Nanobody substitutions against a BrnT family toxin

The target is a bacterial BrnT family toxin, or possibly one domain of it: MTRHSKKRLFPEPIEFDWDEGNADKNWIRHHVSQNEAEFVFFNEPKFVFNDATHSKNEKRFVCLGKTRQGRHLFVSFIIREQKIRVISARDMTTKEHQEFDKYEKENS

The starting binder is a nanobody, numbered sequentially rather than by an antibody scheme: QVQLQESGGGLVQPGGSLRLSCAASGSLSDFNFVGWYRQVPGKERELVATIFGDDITNFADSARGRFTISRGNAKNTVYLQMNNLKPEDTAVYYCWSYDLNSRRSSTWGQGTQVTVSS

Predicted starting complex, target first:
């Protein structure tokens, strides 16, 4: 029987890297709080993948997920010193929401 | 700062059940994720189950359908009911908490050993 290994896309246990550089910008730009961005990573379902378009100098990832209140977020992040550093957090576009719904249906 | 203490670990036969308890010293708010991670020697800790508030639960694929998680009436205790246990469930189980409102960091218990062996 062939062993199938599953590679993690972010560290566990989940820890976050917040500082002046990223603490407020998603609230200012998109009305997404740190609480909402963090909640998405602890909640299921979520879909995490590499973002090849922005991965030239640091590997960049995306988490698609839902907040406590059901808000559908797209969260761009990097891994730095074993912590998640949120780069951008915003509402999903219509296309992203459709892809998330397909994922949710397939994994429910 | 909250401190977490696990209990309920032990040795059990395959197919058996165990109930883990996690008691918090101090108040757990409704804005905490509380749950369980487990660790096999030589491997990273992995998520088993979490609960947020009274009703938002999440489970790893390996636990779904066999384990349940709940809070006690006083909200300072979290339970993991593990049914149909398998040898691959053998690990140290850690209670874990993450407070969205204040500390934004993990709090860990000391761990309790679960061994599933015939």
């Amino acid at each position: 029987m062939t062993r199938h290994s599953k590679k993690r896309l972010f560290p566990e246990p989940i820890e976050f890297d917040w500082d002046e550089g990223n603490a407020d910008k998603n609230w200012i730009r998109h009305h997404v709080s740190q609480n909402e961005a963090e909640f998405v990573f602890f909640n299921e379902p979520k879909f995490v993948f590499n973002d090849a378009t922005h991965s030239k100098n640091e590997k960049r990832f995306v988490c698609l997920g839902k907040t406590r209140q059901g808000r559908h977020l797209f969260v761009s992040f990097i891994i730095r010193e074993q912590k998640i550093r949120v780069i951008s957090a915003r509402d999903m576009t219509t296309k992203e929401h459709q892809e998330f719904d397909k994922y949710e249906k397939e994994n429910s | 700062q909250v401190q977490l203490q696990e209990s309920g670990g032990g040795l059990v036969q395959p197919g058996g059940s165990l109930r883990l308890s996690c008691a918090a010293s101090g108040s757990l708010s409704d804005f905490n994720f509380v749950g369980w991670y487990r660790q096999v020697p030589g491997k990273e800790r992995e998520l088993v189950a979490t609960i947020f508030g009274d009703d938002i639960t999440n489970f790893a694929d390996s636990a779904r359908g066999r384990f349940t998680i709940s809070r006690g009436n006083a909200k300072n205790t979290v339970y993991l009911q593990m049914n149909n246990l398998k040898p691959e469930d053998t690990a140290v189980y850690y209670c874990w908490s993450y407070d969205l409102n204040s500390r934004r960091s993990s709090t860990w218990g000391q761990g309790t050993q679960v061994t599933v062996s015939s």

The target site includes helical residues Gln34, Asn35, Glu38, Phe39 and Phe42, strand residues Glu15 and Phe16, and loop residues Glu12, Pro13, Ile14, Trp18, Asn43, Glu44 and Arg68. The nanobody meets it with all three CDR loops and part of its framework. All structures and outcomes here are computed, and no experiment backs them. Each variant is compared with the reference, the best design so far.

Is the R104M variant a tighter or a looser binder than the reference? Far looser, by prediction. The binder's Arg104, in CDR3, forms a salt bridge with target Glu38 and hydrogen bonds to Gln34 and Asn35. Methionine is long but has neither the charge nor the donors, which probably explains why no reliable complex emerges.

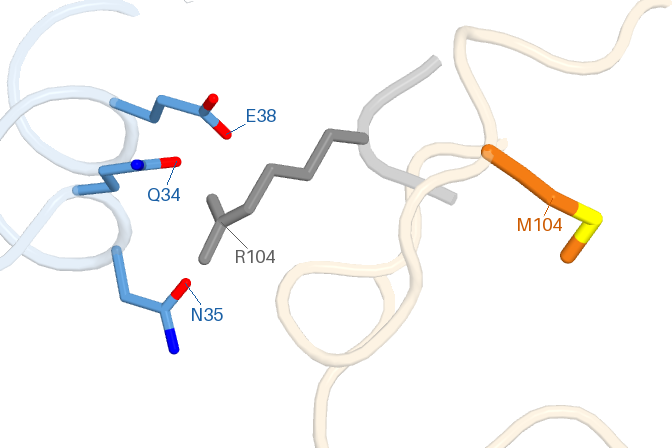
R104M overlaid on the reference pose near target Gln34, Asn35 and Glu38, with the old side chain gray, the new one orange and target residues blue. Only one of the repeated predictions is pictured each time, with dashes for its possible hydrogen bonds; the discussion ignores those that don't recur across predictions.

What is the likely effect of W96Y with Y98F? Likely a large loss in binding. In CDR3, Trp96 rests on target Phe42, while Tyr98 touches Phe16, Glu38 and Phe42 and hydrogen bonds to Glu38. The variant has no dependable pose. The smaller ring at 96, the missing hydroxyl at 98, or both could be responsible.

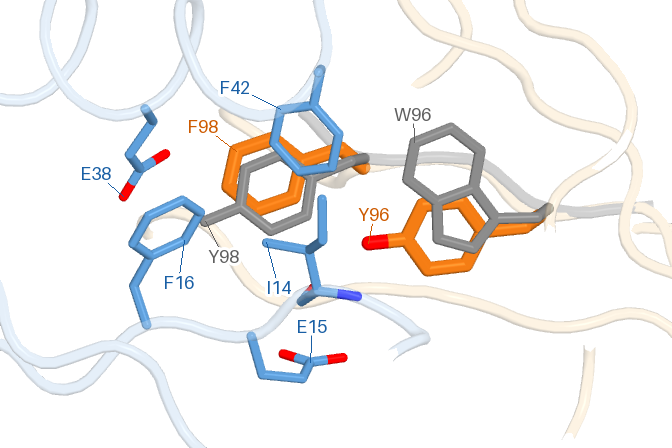
W96Y and Y98F overlaid on the reference pose, with target Phe16, Glu38 and Phe42.

Consider F31Q. Does it raise, lower or preserve binding? It is predicted to raise it, and this variant becomes the reference. Neither phenylalanine nor glutamine at this CDR1 position keeps a steady contact with the target, so the contacts do not explain the gain.

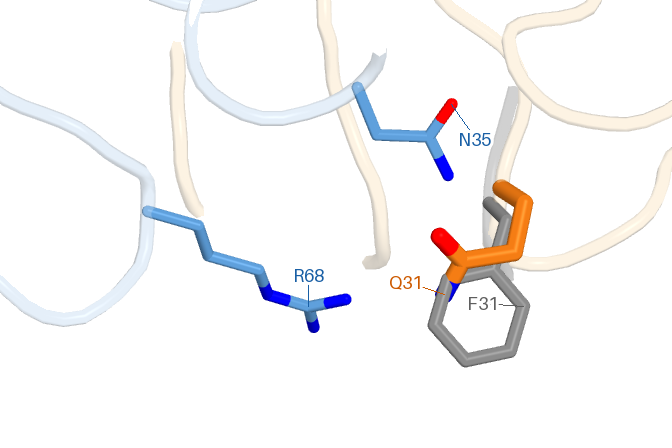
F31Q with target Asn35 and Arg68.

What happens when the binder carries Y98V? Predicted binding deteriorates sharply, and the binder cannot be placed with confidence. Valine is probably too short to span target Phe16 and Phe42 as the CDR3 tyrosine does, and it cannot hydrogen bond to Glu38.

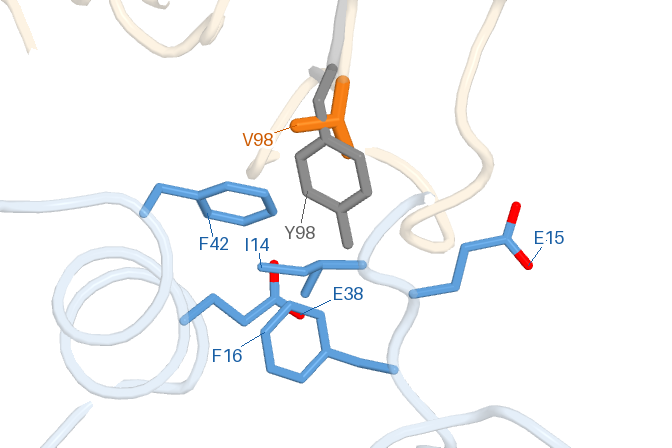
Y98V with target Phe16, Glu38 and Phe42.

How would binding shift with Q31I and I56N? It would likely weaken greatly, leaving no trustworthy pose. Gln31 has no steady partner, whereas Ile56, in CDR2, lies against target Phe39 and Arg68. A polar amide may suit that aromatic surface poorly, though the pair does not separate the two effects.

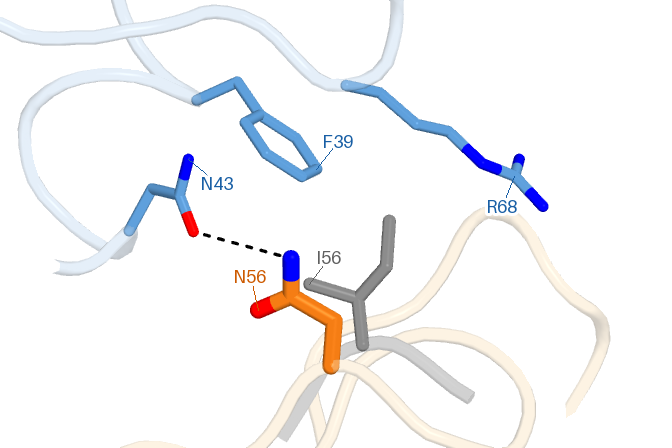
I56N with target Phe39, Asn43 and Arg68.

Suppose F33W and Y98Q are introduced. What happens to binding? It is expected to fall steeply, with no settled pose. Phe33, in CDR1, contacts target Phe39 and Phe42, and tryptophan enlarges that ring. Glutamine at 98 can hydrogen bond but lacks tyrosine's aromatic face. This variant alone cannot assign the blame.

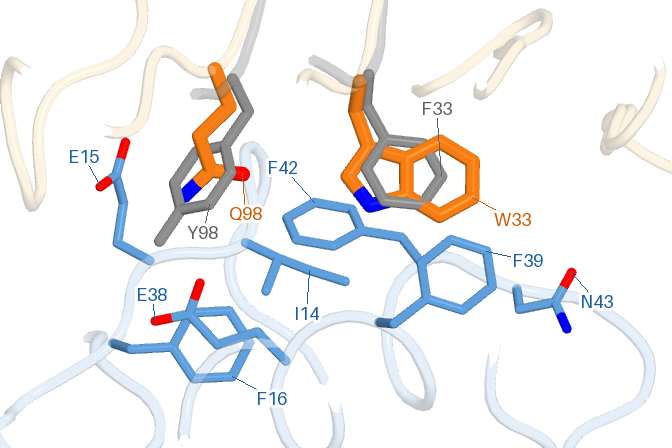
F33W and Y98Q overlaid on the reference pose, with target Phe16, Glu38, Phe39 and Phe42.

Does N58R make a tighter or a looser binder? Neither; predicted affinity is about level, and the reference stays. Asn58, in CDR2, touches target Asn43 and Glu44 and hydrogen bonds to the Glu44 backbone. Arginine still touches Glu44 but trades the rest for a salt bridge with Glu12, to which framework Tyr37 also gains a hydrogen bond. It also comes close to the target's positive Lys46, so gains and costs may cancel.

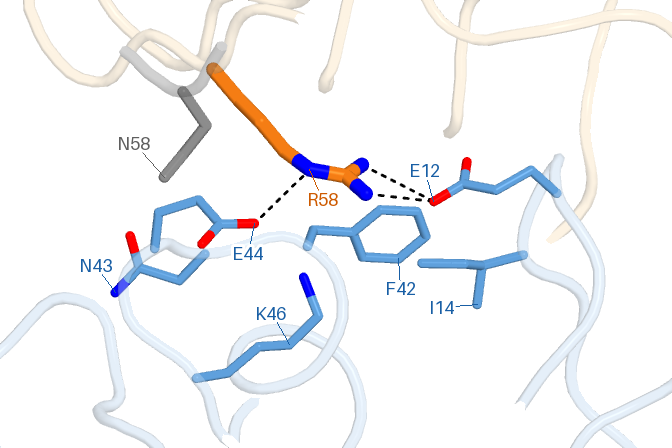
N58R with target Glu12, Asn43, Glu44 and Lys46.

What is the likely effect of F52E? Likely a heavy loss in binding. Phe52, in CDR2, lies against target Phe39 and Arg68. Glutamate might seem a good partner for arginine, but no credible complex forms, suggesting that charge cannot replace the ring's contact.

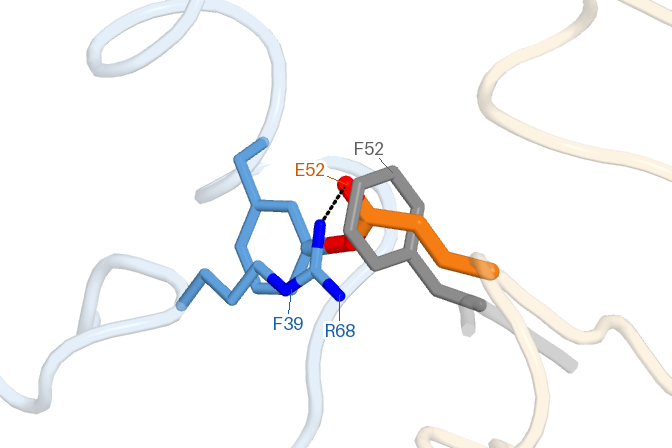
F52E with target Phe39 and Arg68.

Consider I56T. Does it raise, lower or preserve binding? It lowers predicted binding greatly, and the pose becomes uncertain. Threonine is branched like isoleucine, but smaller and more polar. Its hydroxyl may be unwelcome where the binder covers target Phe39.

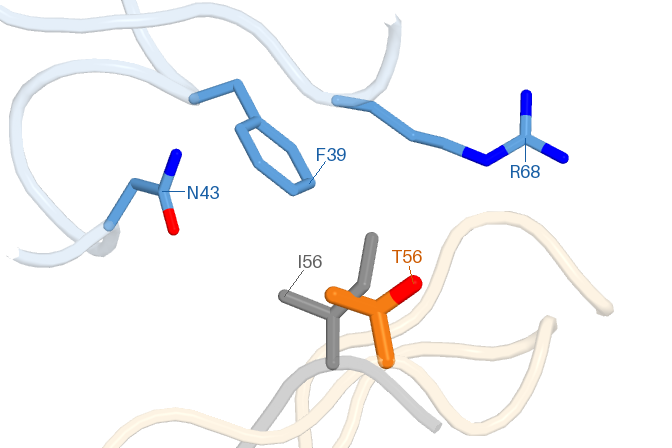
I56T with target Phe39, Asn43 and Arg68.

What happens when the binder carries F52W? Binding probably deteriorates severely, with no reliable pose. Tryptophan keeps the aromatic character, so the inference is that its larger ring fits poorly against target Phe39 and Arg68.

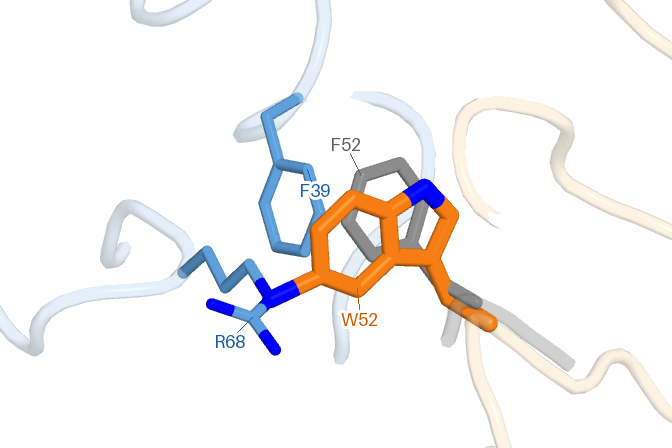
F52W with target Phe39 and Arg68.

How would binding shift with F33W and L100W? It would probably strengthen, and both substitutions enter the reference. Trp33 keeps the contacts with target Phe39 and Phe42 and reaches Asn43. In CDR3, Leu100 touches Glu38, whereas Trp100 lies on Asn35 and Phe39. The binder's Asn58 gains a hydrogen bond to Asn43, while Tyr98 loses touch with Phe16. Broader coverage of the helix may help, but neither substitution can be credited alone. Since Trp33 is tolerated here, Y98Q looks the likelier cause of the earlier loss.

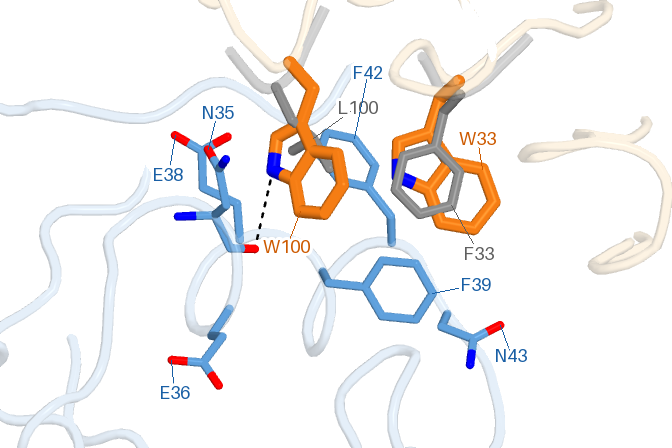
F33W and L100W with target Asn35, Glu38, Phe39, Phe42 and Asn43.

Suppose F52E is introduced into this new reference. What happens to binding? It is predicted to drop sharply again, with no dependable pose. The added tryptophans do not appear to make up for removing the ring from target Phe39 and Arg68.

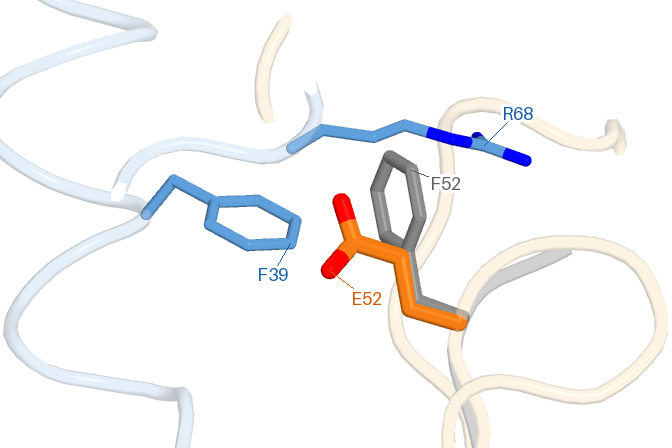
F52E overlaid on the reference pose, with target Phe39 and Arg68.

Is the W100Q variant tighter or looser? Tighter, as modelled, and it becomes the reference. Glutamine gives up tryptophan's contact with target Phe39 but still touches Asn35, and it hydrogen bonds to the Asn35 backbone and to Glu38. This polar stretch of helix seems to reward hydrogen bonding more than bulk.

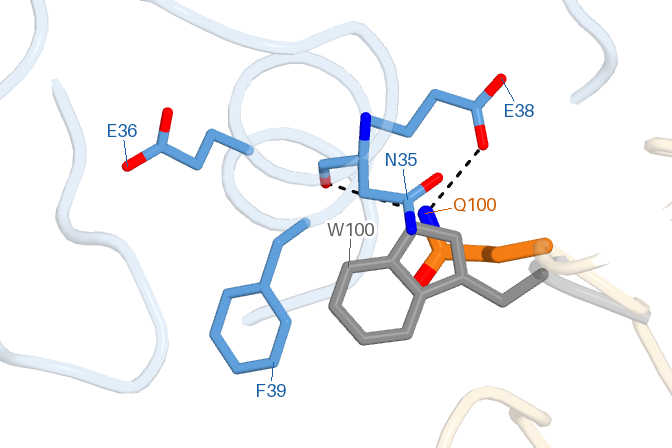
W100Q with target Asn35, Glu38 and Phe39.

What is the likely effect of I56V? Likely no real change, so Ile56 stays. Valine keeps the contact with target Phe39 and loses the one with Arg68, which thus seems dispensable here. Valine and threonine are similar in shape, so their contrast points to a need for nonpolar character, though they were tried in different references.

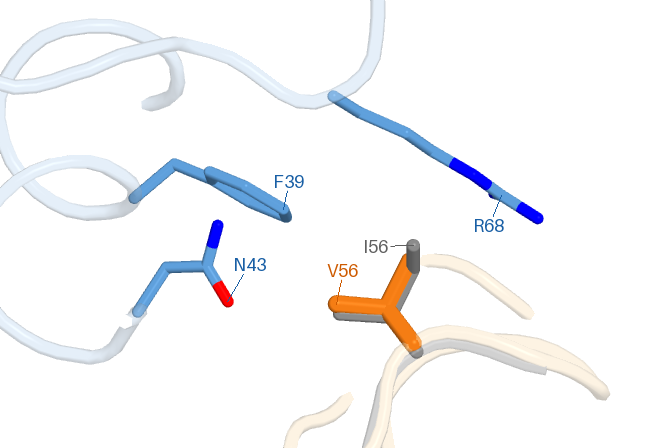
I56V with target Phe39, Asn43 and Arg68.

Consider F52K. Does it raise, lower or preserve binding? It is expected to lower it. Lysine still touches target Phe39, presumably through its carbon chain, but leaves Arg68, whose charge it shares. The binder's Asn58 also loses its packing against Glu44, and Trp96 a contact it has in this reference with Pro13, suggesting a wider disturbance of the fit.

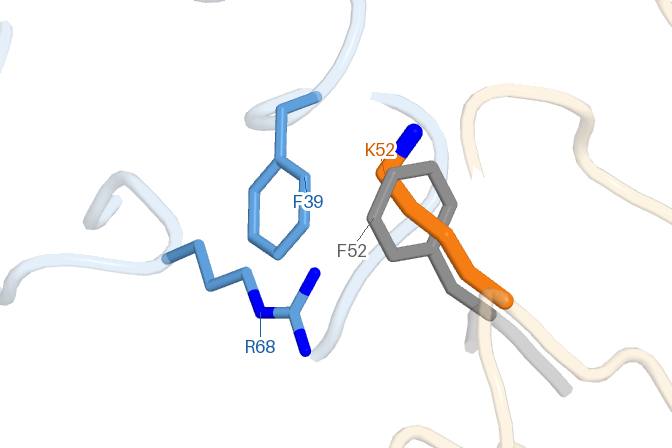
F52K with target Phe39 and Arg68.

What happens when the binder carries Y98I and S105I? Predicted binding deteriorates greatly, and no firm pose is found. In this reference Tyr98 again touches target Phe16, along with Glu38 and Phe42, while Ser105 in CDR3 only grazes Glu15. Losing tyrosine's ring and hydroxyl is the likelier cause, given Y98V, but S105I may contribute.

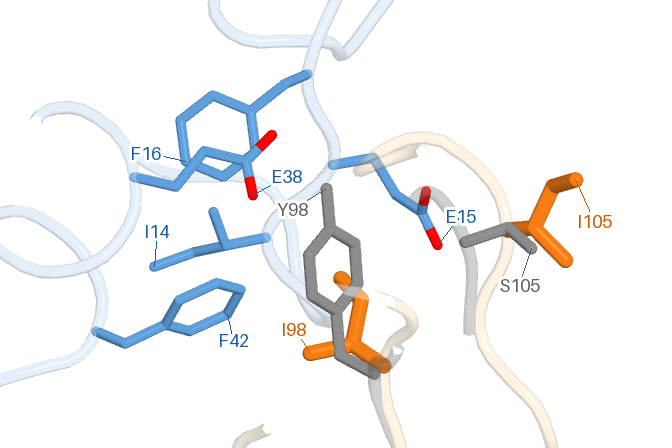
Y98I and S105I overlaid on the reference pose, with target Glu15, Phe16, Glu38 and Phe42.

How would binding shift with N58W and R104S? It would likely weaken drastically, leaving the pose unresolved. Bulky tryptophan replaces the amide that hydrogen bonds to target Asn43 and the Glu44 backbone, and serine cannot reproduce arginine's bonds to Gln34, Asn35 and Glu38. R104M suggests that losing the arginine could suffice, so the effect of Trp58 remains unknown.

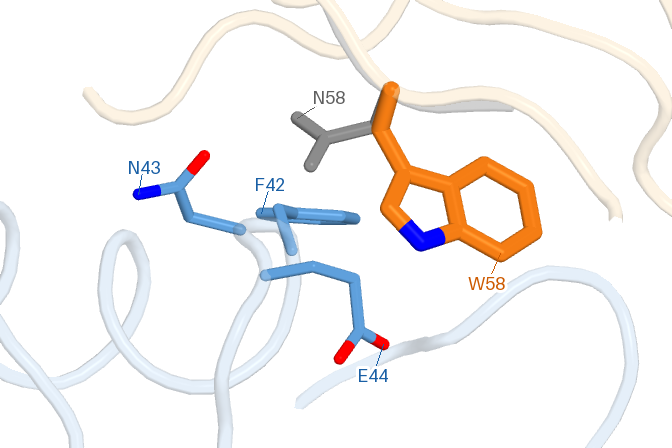
N58W overlaid on the reference pose, with target Phe42, Asn43 and Glu44.

Suppose Q31V is introduced. What happens to binding? Computed binding stays about where it is, and Gln31 is kept. In this reference the glutamine hydrogen bonds to target Asn35, which valine only brushes. That bond appears to add little.

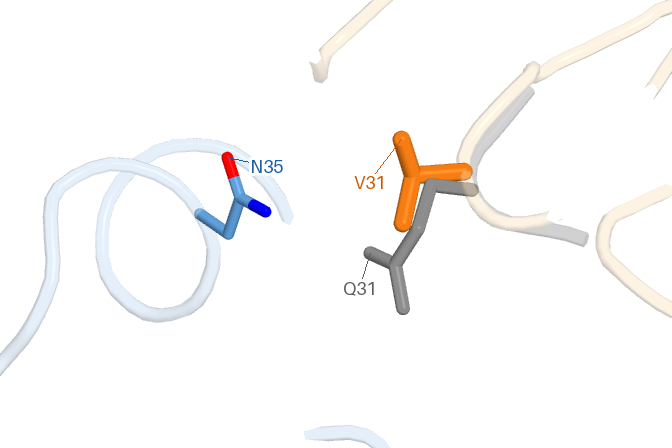
Q31V with target Asn35.

Does I56Y make a tighter or a looser binder? Looser, by prediction. Tyrosine keeps the contacts with target Phe39 and Arg68, and also touches and hydrogen bonds to Asn43. However, the binder's Trp33 loses its own contact with Asn43, so the larger ring may be crowding a neighbor.

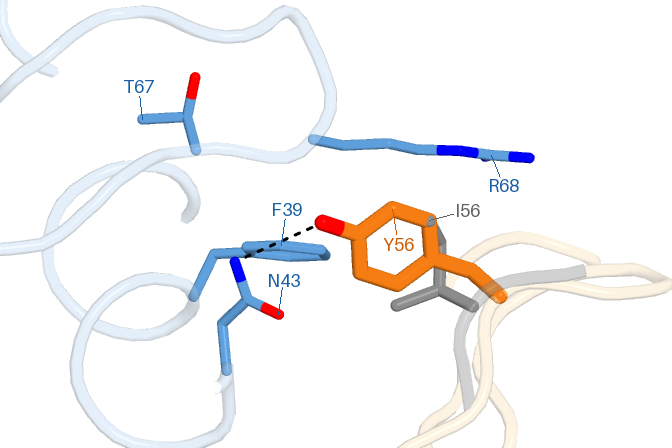
I56Y with target Phe39, Asn43 and Arg68.

The best design overall carries F31Q, F33W and L100Q. It has a confidently modelled interface and is predicted to bind far better than the starting nanobody: QVQLQESGGGLVQPGGSLRLSCAASGSLSDQNWVGWYRQVPGKERELVATIFGDDITNFADSARGRFTISRGNAKNTVYLQMNNLKPEDTAVYYCWSYDQNSRRSSTWGQGTQVTVSS

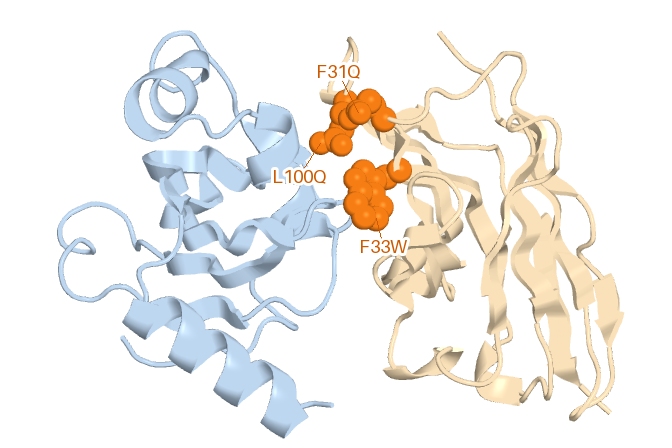
The final complex, with the target pale blue, the binder pale orange and side chains that differ from the start as orange spheres.

What does this target want from a binder? The predictions favor nonpolar side chains of well-matched size over target Phe39 and Phe42: tryptophan at binder positions 33 and 96, phenylalanine at 52, and isoleucine or valine at 56, although the tryptophans were never tested singly. Around target Gln34, Asn35 and Glu38, they favor polar partners: Arg104 for its salt bridge and hydrogen bonds, Gln100 for its amide, and Tyr98, which joins a hydroxyl for Glu38 to a ring for Phe16 and Phe42.

There is more freedom at 31, where glutamine or valine serves, and at 58, where asparagine or arginine does. Binder Tyr37, Leu47, Ser106 and Trp108 meet the target's Glu12, Pro13 and Glu15, and Asp55 pairs with Arg68, but their importance is untested. The predictions argue against removing Tyr98 or Arg104, placing a charge or a larger ring at 52, and putting a small polar residue or a bulky aromatic one at 56.